The binder covered a patch of a glutaredoxin family protein from Ignavibacteriota, made up of a loop bearing an exposed tryptophan, the start of the helix that follows it, and a few neighboring residues. That helix presented an aspartate and several arginines, so the surface offered both charges alongside the aromatic ring.

Target sequence: MENITVYSTTWCGDCRRTKRFLNDRGISFEEIDIDQDPASAQRVIDWSGGRRVIPTIKIDCESKPAAVILHNPPLAALAEVLGL

Starting binder: GEEEEEERKKYYFKLLKEMKKIYKKSKSVDEFIEKKNEILGDDVEARNFIDGAFYIVYEPPDDEEKKEKAFNSMLEHFPPEMKELMEYVLENF

Folding the sequences together gives this model.
């Protein structure tokens, strides 16, 4: 089982594309608007090594010890990580 | 420098005008985004700038506090010379 979190902003078109990609494939995800959540914005910055990258996609898999963090990946790369 | 900033502003000003035409012909925001991305390719900065500009004009939040947060977030994300272009969009689009 995978838990997907999309860290996004409301104005971000790449975020919109990513969410549409997931929705079109019936893949559930949680969304966090980092403009409304400073702690999450800081986590995004920390994960990227200093940049506020959007969208940032966190994938938690029960069978794995650590989450996978993707920094505004091309949709093909996201598909690959998700086994699509 | 100043010459690079002026070239960048000219580029985005022309781009905004072209994207307005495409937006008006698009049947949905998603269709607009697909057309825009097809044109802009790997230019992530341009893609994000157009998305922000068109969001604030055509799909702004009803809540004025949220609208100001989004606008300020976009200005922080983009080079400071882009503020003039964002103001132009608000006045003319």

All structures here were predicted, and every effect on binding was a computed judgment of the modelled interface, with nothing measured.

At the start, binder helix 2 set D30 against target R16 and I33 against target R17. From helix 3, R47 paired with target D14, D51 hydrogen-bonded to the backbone of target G13, Y55 lay on target T10 and W11, and E59 paired with R16. Helix 4 met W11 through S73, M74 and H77. Each mutant was made from, and compared with, the best design so far, called the incumbent. All replacements were in the binder.

The first mutant, E59→K, was predicted to leave the stability of the complex about the same. This helix 3 glutamate had formed a salt bridge with target R16, whereas the lysine rested on target T10, and binder D51 picked up contact with target W11. Either the bridge contributed little or the new packing made up for it. The starting design remained the incumbent.

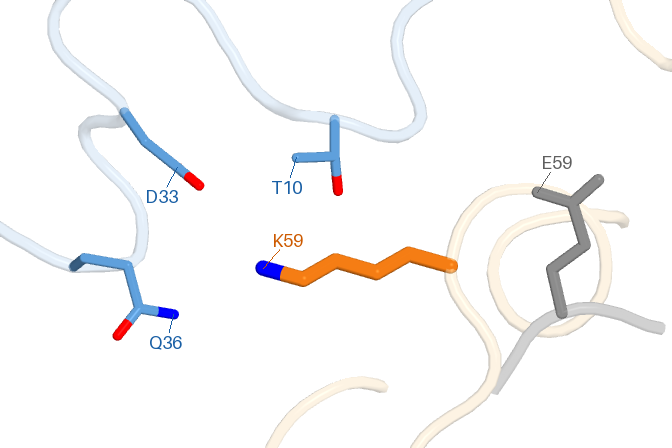
E59→K near target T10, D33 and Q36, with the old binder laid onto the new pose; the old side chain is gray, the new one orange and the target's residues blue. Throughout, dashed lines are the polar contacts of just the one model drawn; the text goes by what most predictions agree on, which may be fewer bonds.

R47→D with M74→Q was predicted to destabilize the complex and was dropped. Binder R47 had paired with target D14 and M74 had packed against target W11, but the mutant could not be placed reliably on the target. An acid facing an acid and a polar amide beside an indole ring were both plausible liabilities, and this mutant could not separate them.

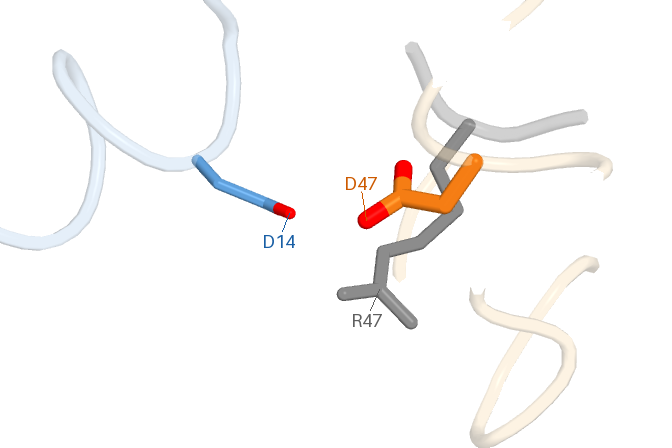
R47→D beside target D14, with the mutant laid onto the earlier design's pose.

K69→A, in helix 4, made no appreciable difference to predicted stability. The lysine had only grazed target Q36, and the alanine made no consistent contact. So marginal a side chain apparently had little to lose, and the incumbent was unchanged.

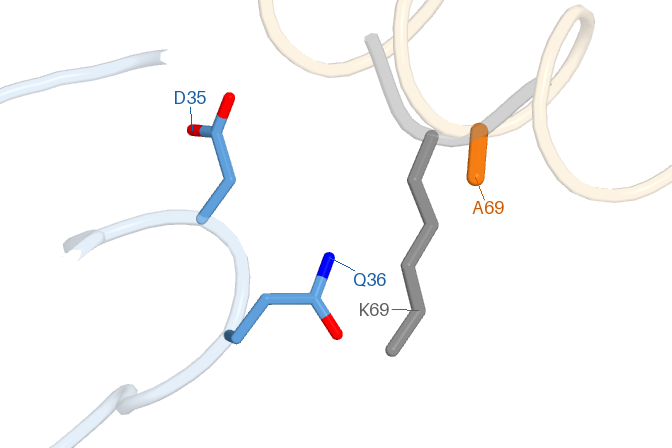
K69→A near target D35 and Q36.

The loop replacement P61→K was predicted to stabilize the complex greatly, and this mutant became the incumbent. Neither proline nor lysine had any steady contact with the target, although binder F78 now packed against target W11. Removing a proline frees the backbone, which may have let helix 4 and the loop after it settle differently, but the contacts at position 61 did not explain the gain.

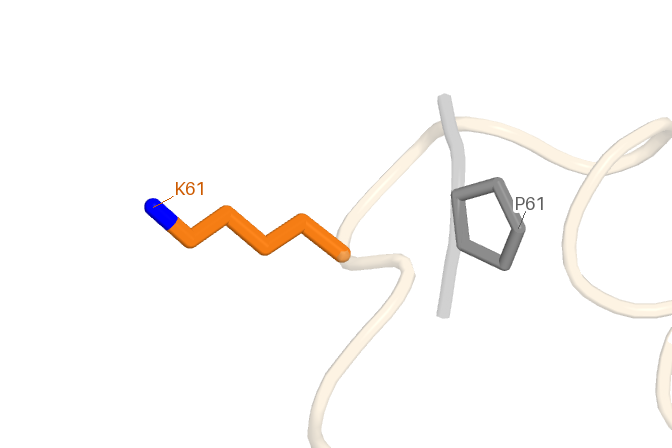
P61→K, with the old binder laid onto the new pose and no target residue close enough to draw.

Next came N48→Q in helix 3, which was predicted to stabilize the complex by a wide margin and was carried forward. The asparagine had merely brushed target W11, D14, I54 and N72. Glutamine carries the same amide on a chain longer by a methylene, and it hydrogen-bonded to D14 and to the backbone of I54. The extra reach probably turned a loose approach into a defined polar fit, enough to outweigh the loss of a salt bridge that the previous incumbent had between binder E34 and target R17.

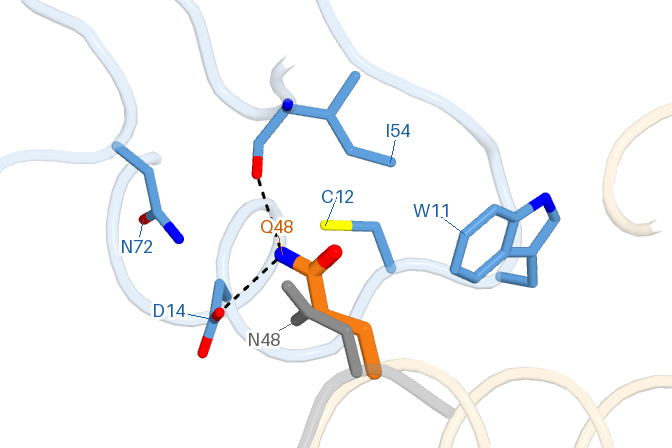
N48→Q among target W11, C12, D14, I54 and N72.

With E76→K, the complex was predicted to be about as stable as before. The helix 4 glutamate had sat near the like charge of target D35, while the lysine lay against target R52. Trading one like-charged neighbor for another may have left the balance even. The incumbent kept E76.

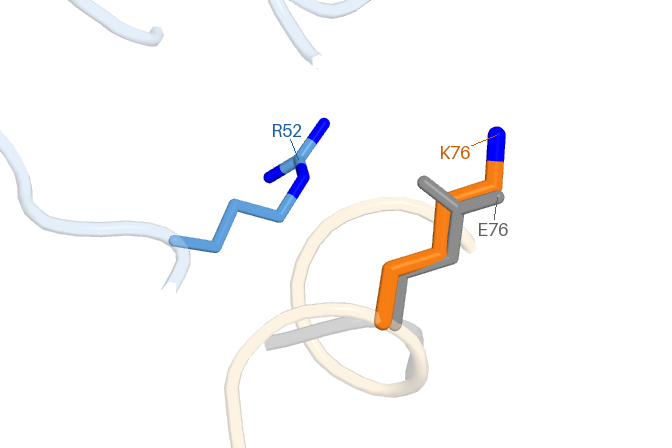
E76→K beside target R52.

L15→I was predicted neither to stabilize nor to destabilize the complex noticeably, and it was not kept. This helix 1 position had no steady target contact with either of these similar hydrophobic side chains. The bridge from binder E34 to target R17 reappeared, evidently without being enough to improve the design.

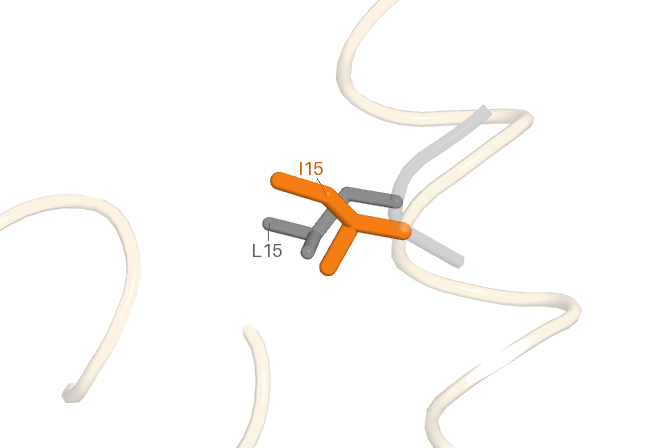
L15→I, with no target residue close enough to draw.

Two loop replacements, G41→P and P60→V, were together predicted to stabilize the complex, and both entered the incumbent. Neither position engaged the target before or after. Helix 2, however, made fuller contact: binder I33 packed on target G13, and E34 both lay against target R17 and formed a salt bridge with it. Stiffening one loop or loosening the other might have adjusted how the helices sat, but neither replacement could be credited alone.

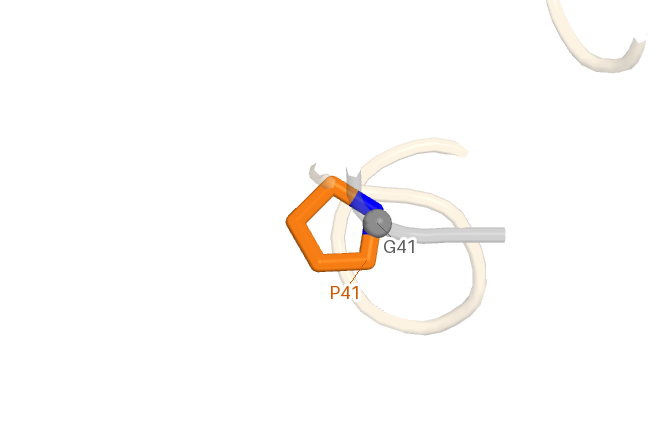
G41→P, with no target residue near enough to be shown.

The reversion Q48→N was predicted to destabilize the complex severely, so glutamine stayed. Asparagine still hydrogen-bonded to target D14 and packed against it, but the bond to the backbone of target I54 was gone. Binder D30 also lost its bridges to target R16 and R20, and V29 came off R16, while target R17 now lay against binder R47 and paired with D51. Together with the earlier forward change, this suggested that the amide needed glutamine's length to span D14 and I54.

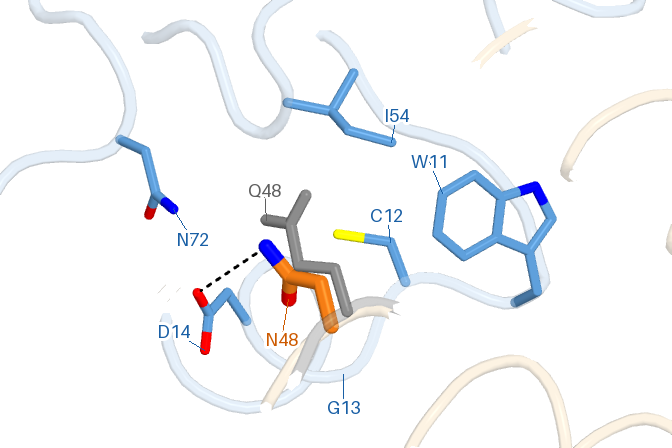
Q48→N among target W11, C12, G13, D14, I54 and N72.

E76→Y was predicted to destabilize the complex and was set aside. In this incumbent, binder E76 packed against target R52 and formed a salt bridge with it. Tyrosine preserved the packing without the charge pairing, and binder V29 and D30 lost packing and a bridge, respectively, at target R16. The missing charge may have mattered, but lysine had been tolerated here before the bridge was present, so any preference for an acid seemed to depend on the pose.

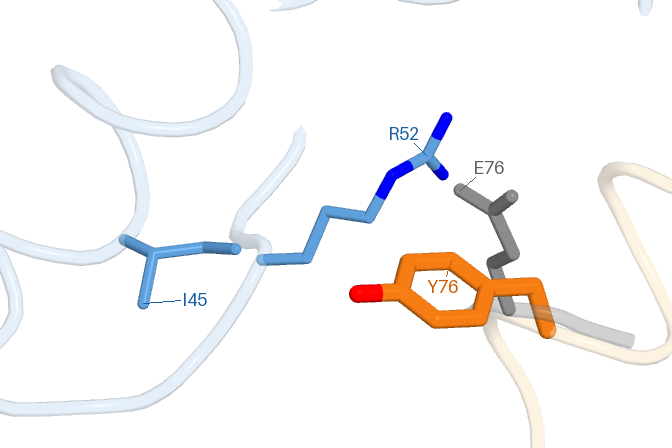
E76→Y near target I45 and R52.

A large destabilization was predicted for R47→E combined with Q48→E, and the incumbent stood. Binder R47 had bridged to target D14, and Q48 had bonded to D14 and the I54 backbone. In the mutant, E47 had no steady partner and E48 only skimmed target W11. A charged glutamate cannot donate hydrogen bonds as glutamine does, and adjacent acids would be expected to repel D14, though each replacement's share was unknown. A renewed bridge from binder E59 to target R16 did not compensate.

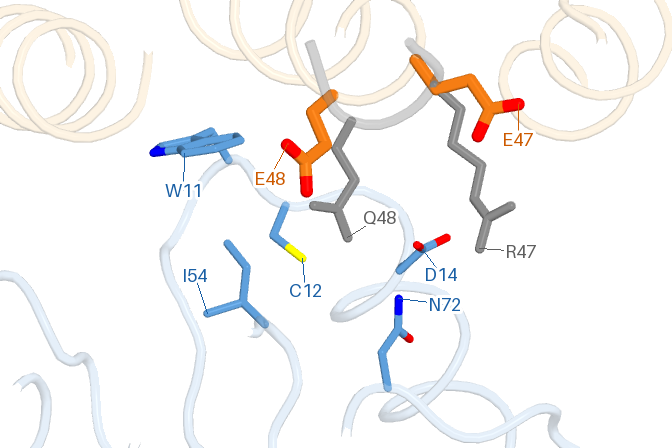
Q48→E and R47→E with target W11, C12, D14, I54 and N72.

The mutant carrying R47→N and F78→L was predicted to destabilize the complex strongly and was discarded. The short, neutral asparagine gave up the salt bridge to target D14, and leucine failed to keep the phenylalanine's packing on target W11. Binder S73 gained packing on W11 and H77 on target R52, but helix 2 shed contacts with target G13, R16 and R20. Losing the charge pair, the aromatic contact or both could have been responsible.

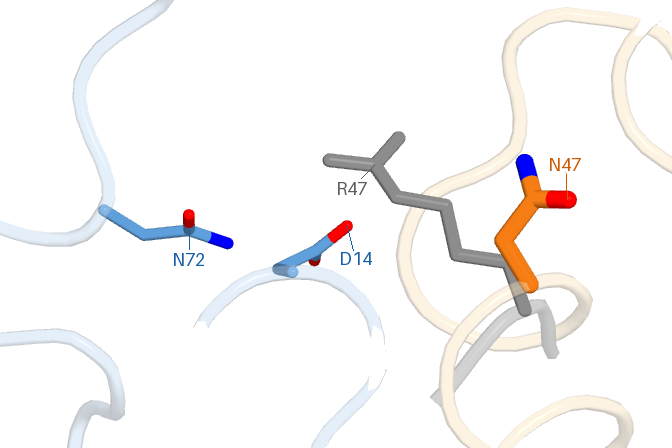
R47→N near target D14 and N72.

For R47→Y with D51→G, the prediction was a heavily destabilized complex, and neither replacement was kept. No trustworthy pose emerged. In the incumbent, R47 had paired with target D14, while D51 had packed on target G13 and bonded to its backbone despite the nearby charge of D14. Tyrosine lacks the positive charge, and glycine removes the side chain and tends to weaken a helix, so either could have undermined this part of the interface.

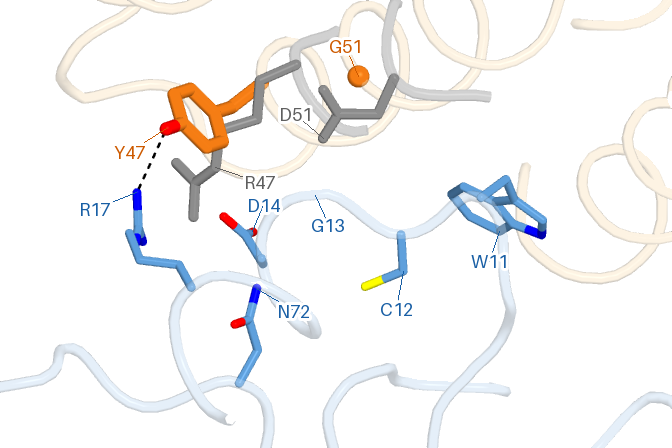
D51→G and R47→Y with target W11, C12, G13, D14, R17 and N72.

R47→A, made alone, was predicted to destabilize the complex sharply and was rejected. Alanine could not provide the arginine's salt bridge to target D14, and the binder no longer had a well-defined placement. Because alanine suits a helix and adds neither bulk nor repulsion, the likeliest cause was simply the missing arginine. This isolated a loss that the earlier double mutants at position 47 had all shared.

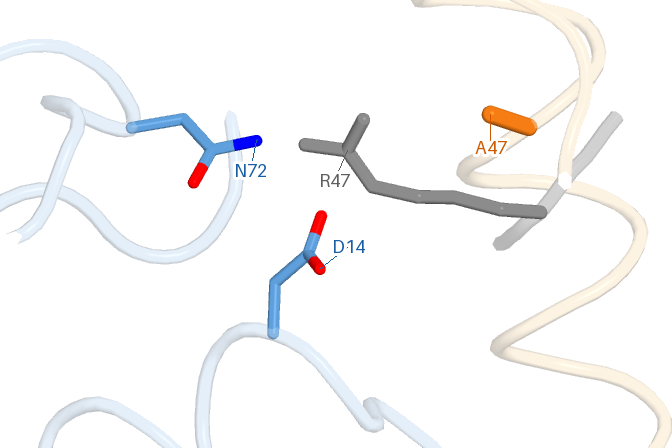
R47→A near target D14 and N72, with the mutant laid onto the earlier design's pose.

Pairing K14→E with R47→K was predicted to destabilize the complex greatly, leaving the incumbent in place. Binder position 14, in helix 1, had no steady target contact in either form. K47 retained a salt bridge to target D14 but also came close to the positive charge of target R17, and binder D30 lost its bridges to target R16 and R20. Arginine's broad, flat guanidinium may fix the geometry better than lysine's amine, although an indirect effect of K14→E could not be excluded.

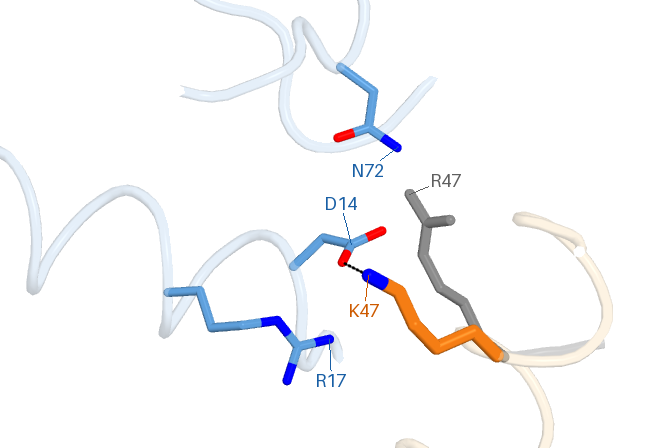
R47→K with target D14, R17 and N72.

H77→D, in helix 4, was predicted to leave the complex far less stable and was not adopted. The histidine had packed on target W11 and I54 and hydrogen-bonded to the backbone of target R52. Aspartate still touched W11 and formed a salt bridge with R52, but it lost the I54 packing and the backbone bond, while binder V29 and D30 lost packing and bridges at the helix arginines. The ring's fit in this partly nonpolar spot appeared to be worth more than an added charge pair.

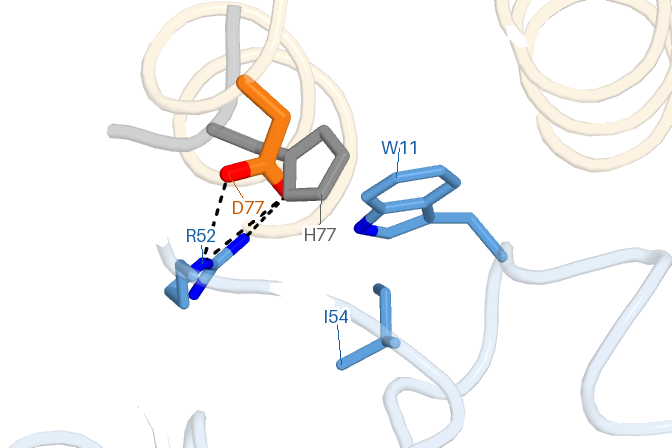
H77→D among target W11, R52 and I54.

V29→W was predicted to destabilize the complex, so valine was retained. This helix 2 residue had packed against target R16, and the tryptophan did likewise while also reaching target W11. The contacts alone did not account for the decline, though the bulky ring may have been awkward to accommodate.

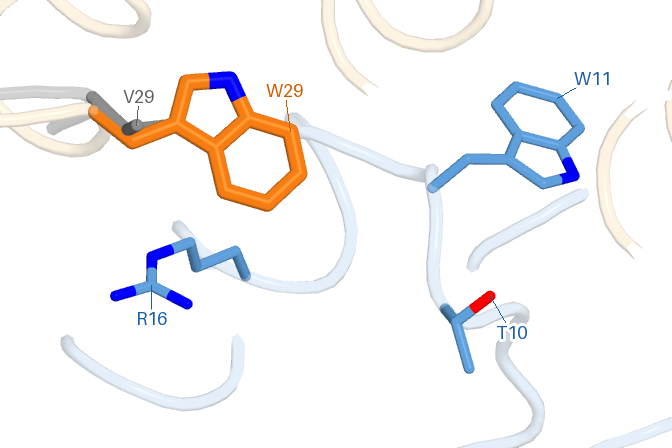
V29→W near target T10, W11 and R16.

Destabilization was also predicted for I33→L, which was passed over. Binder I33 had rested on target G13 and R17, whereas leucine had no consistent contact, and neighboring E34 lost its packing on R17. A hydrogen bond from binder Y55 to target T10 did not make up the difference. Since the two side chains are isomers, shape was the probable cause, with isoleucine's branch near the backbone better suiting the shallow surface over the glycine.

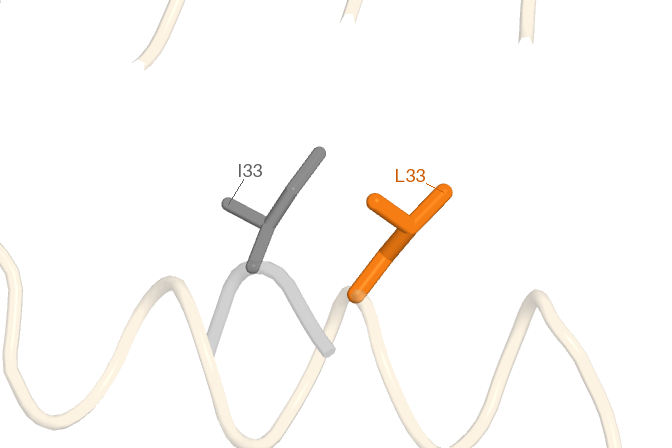
I33→L, with the old binder laid onto the new pose and no target residue close enough to draw.

E34→I together with A70→G was predicted to destabilize the complex and did not displace the incumbent. Binder E34 had packed on and paired with target R17, but isoleucine made no steady contact. Position 70, in helix 4, only grazed target W11 as either residue. R17 now paired with binder D51 and sat near R47, and D30 lost its bridges to target R16 and R20. Losing the acid may have shifted the pose, but glycine could also have weakened helix 4.

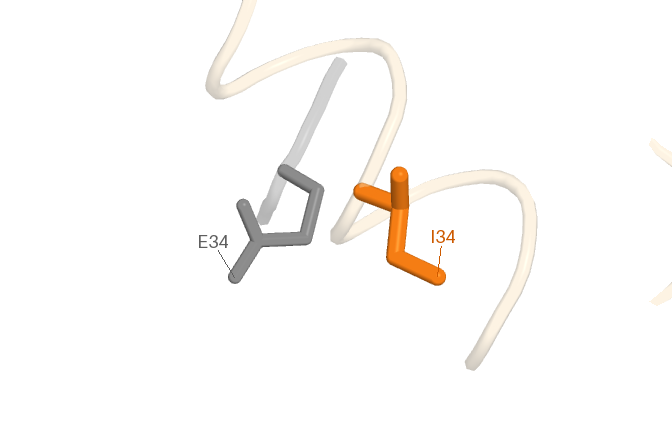
E34→I, with the old binder laid onto the new pose and no target residue within drawing range.

The best design overall carried G41→P, N48→Q, P60→V and P61→K. Its interface was modelled with confidence, and its complex was predicted to be far more stable than the starting one.

Final binder: GEEEEEERKKYYFKLLKEMKKIYKKSKSVDEFIEKKNEILPDDVEARQFIDGAFYIVYEVKDDEEKKEKAFNSMLEHFPPEMKELMEYVLENF

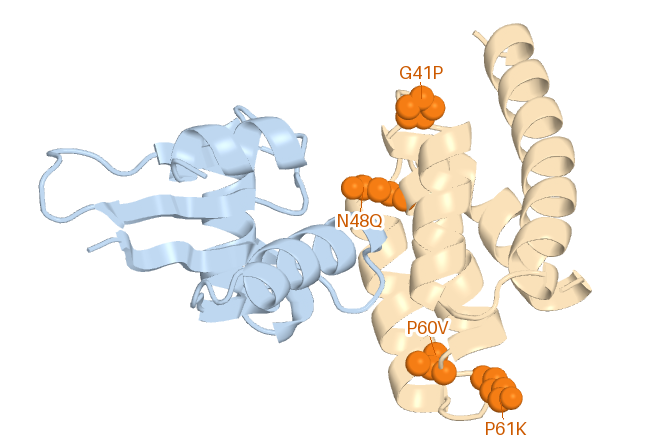
The whole final complex, with the target in pale blue, the binder in pale orange and the side chains that differ from the start as orange spheres.

Above all, the predictions favored arginine at binder position 47 to pair with target D14, and glutamine at 48 to reach both D14 and the I54 backbone. Around target W11 they favored histidine at 77, which also met I54 and the R52 backbone. Binder Y55, S73, M74 and F78 completed that surround, and D51 held the G13 backbone, although none of these was tested alone. Along the target helix, the preferred designs had compact, branched V29 and I33, with the acids D30 and E34 facing R16, R17 and R20. Glutamate at 76 suited target R52 in the final pose, and the loops mattered even without touching the target.

The predictions argued against removing R47, shortening Q48, adding acids opposite D14, or trading the H77 ring for a charge. They also disfavored tryptophan at 29, leucine at 33 and tyrosine at 76. Several mutants predicted to be less stable had lost the pairing of binder D30 with the target's arginines, so a new local contact was best judged by whether the rest of the interface survived it.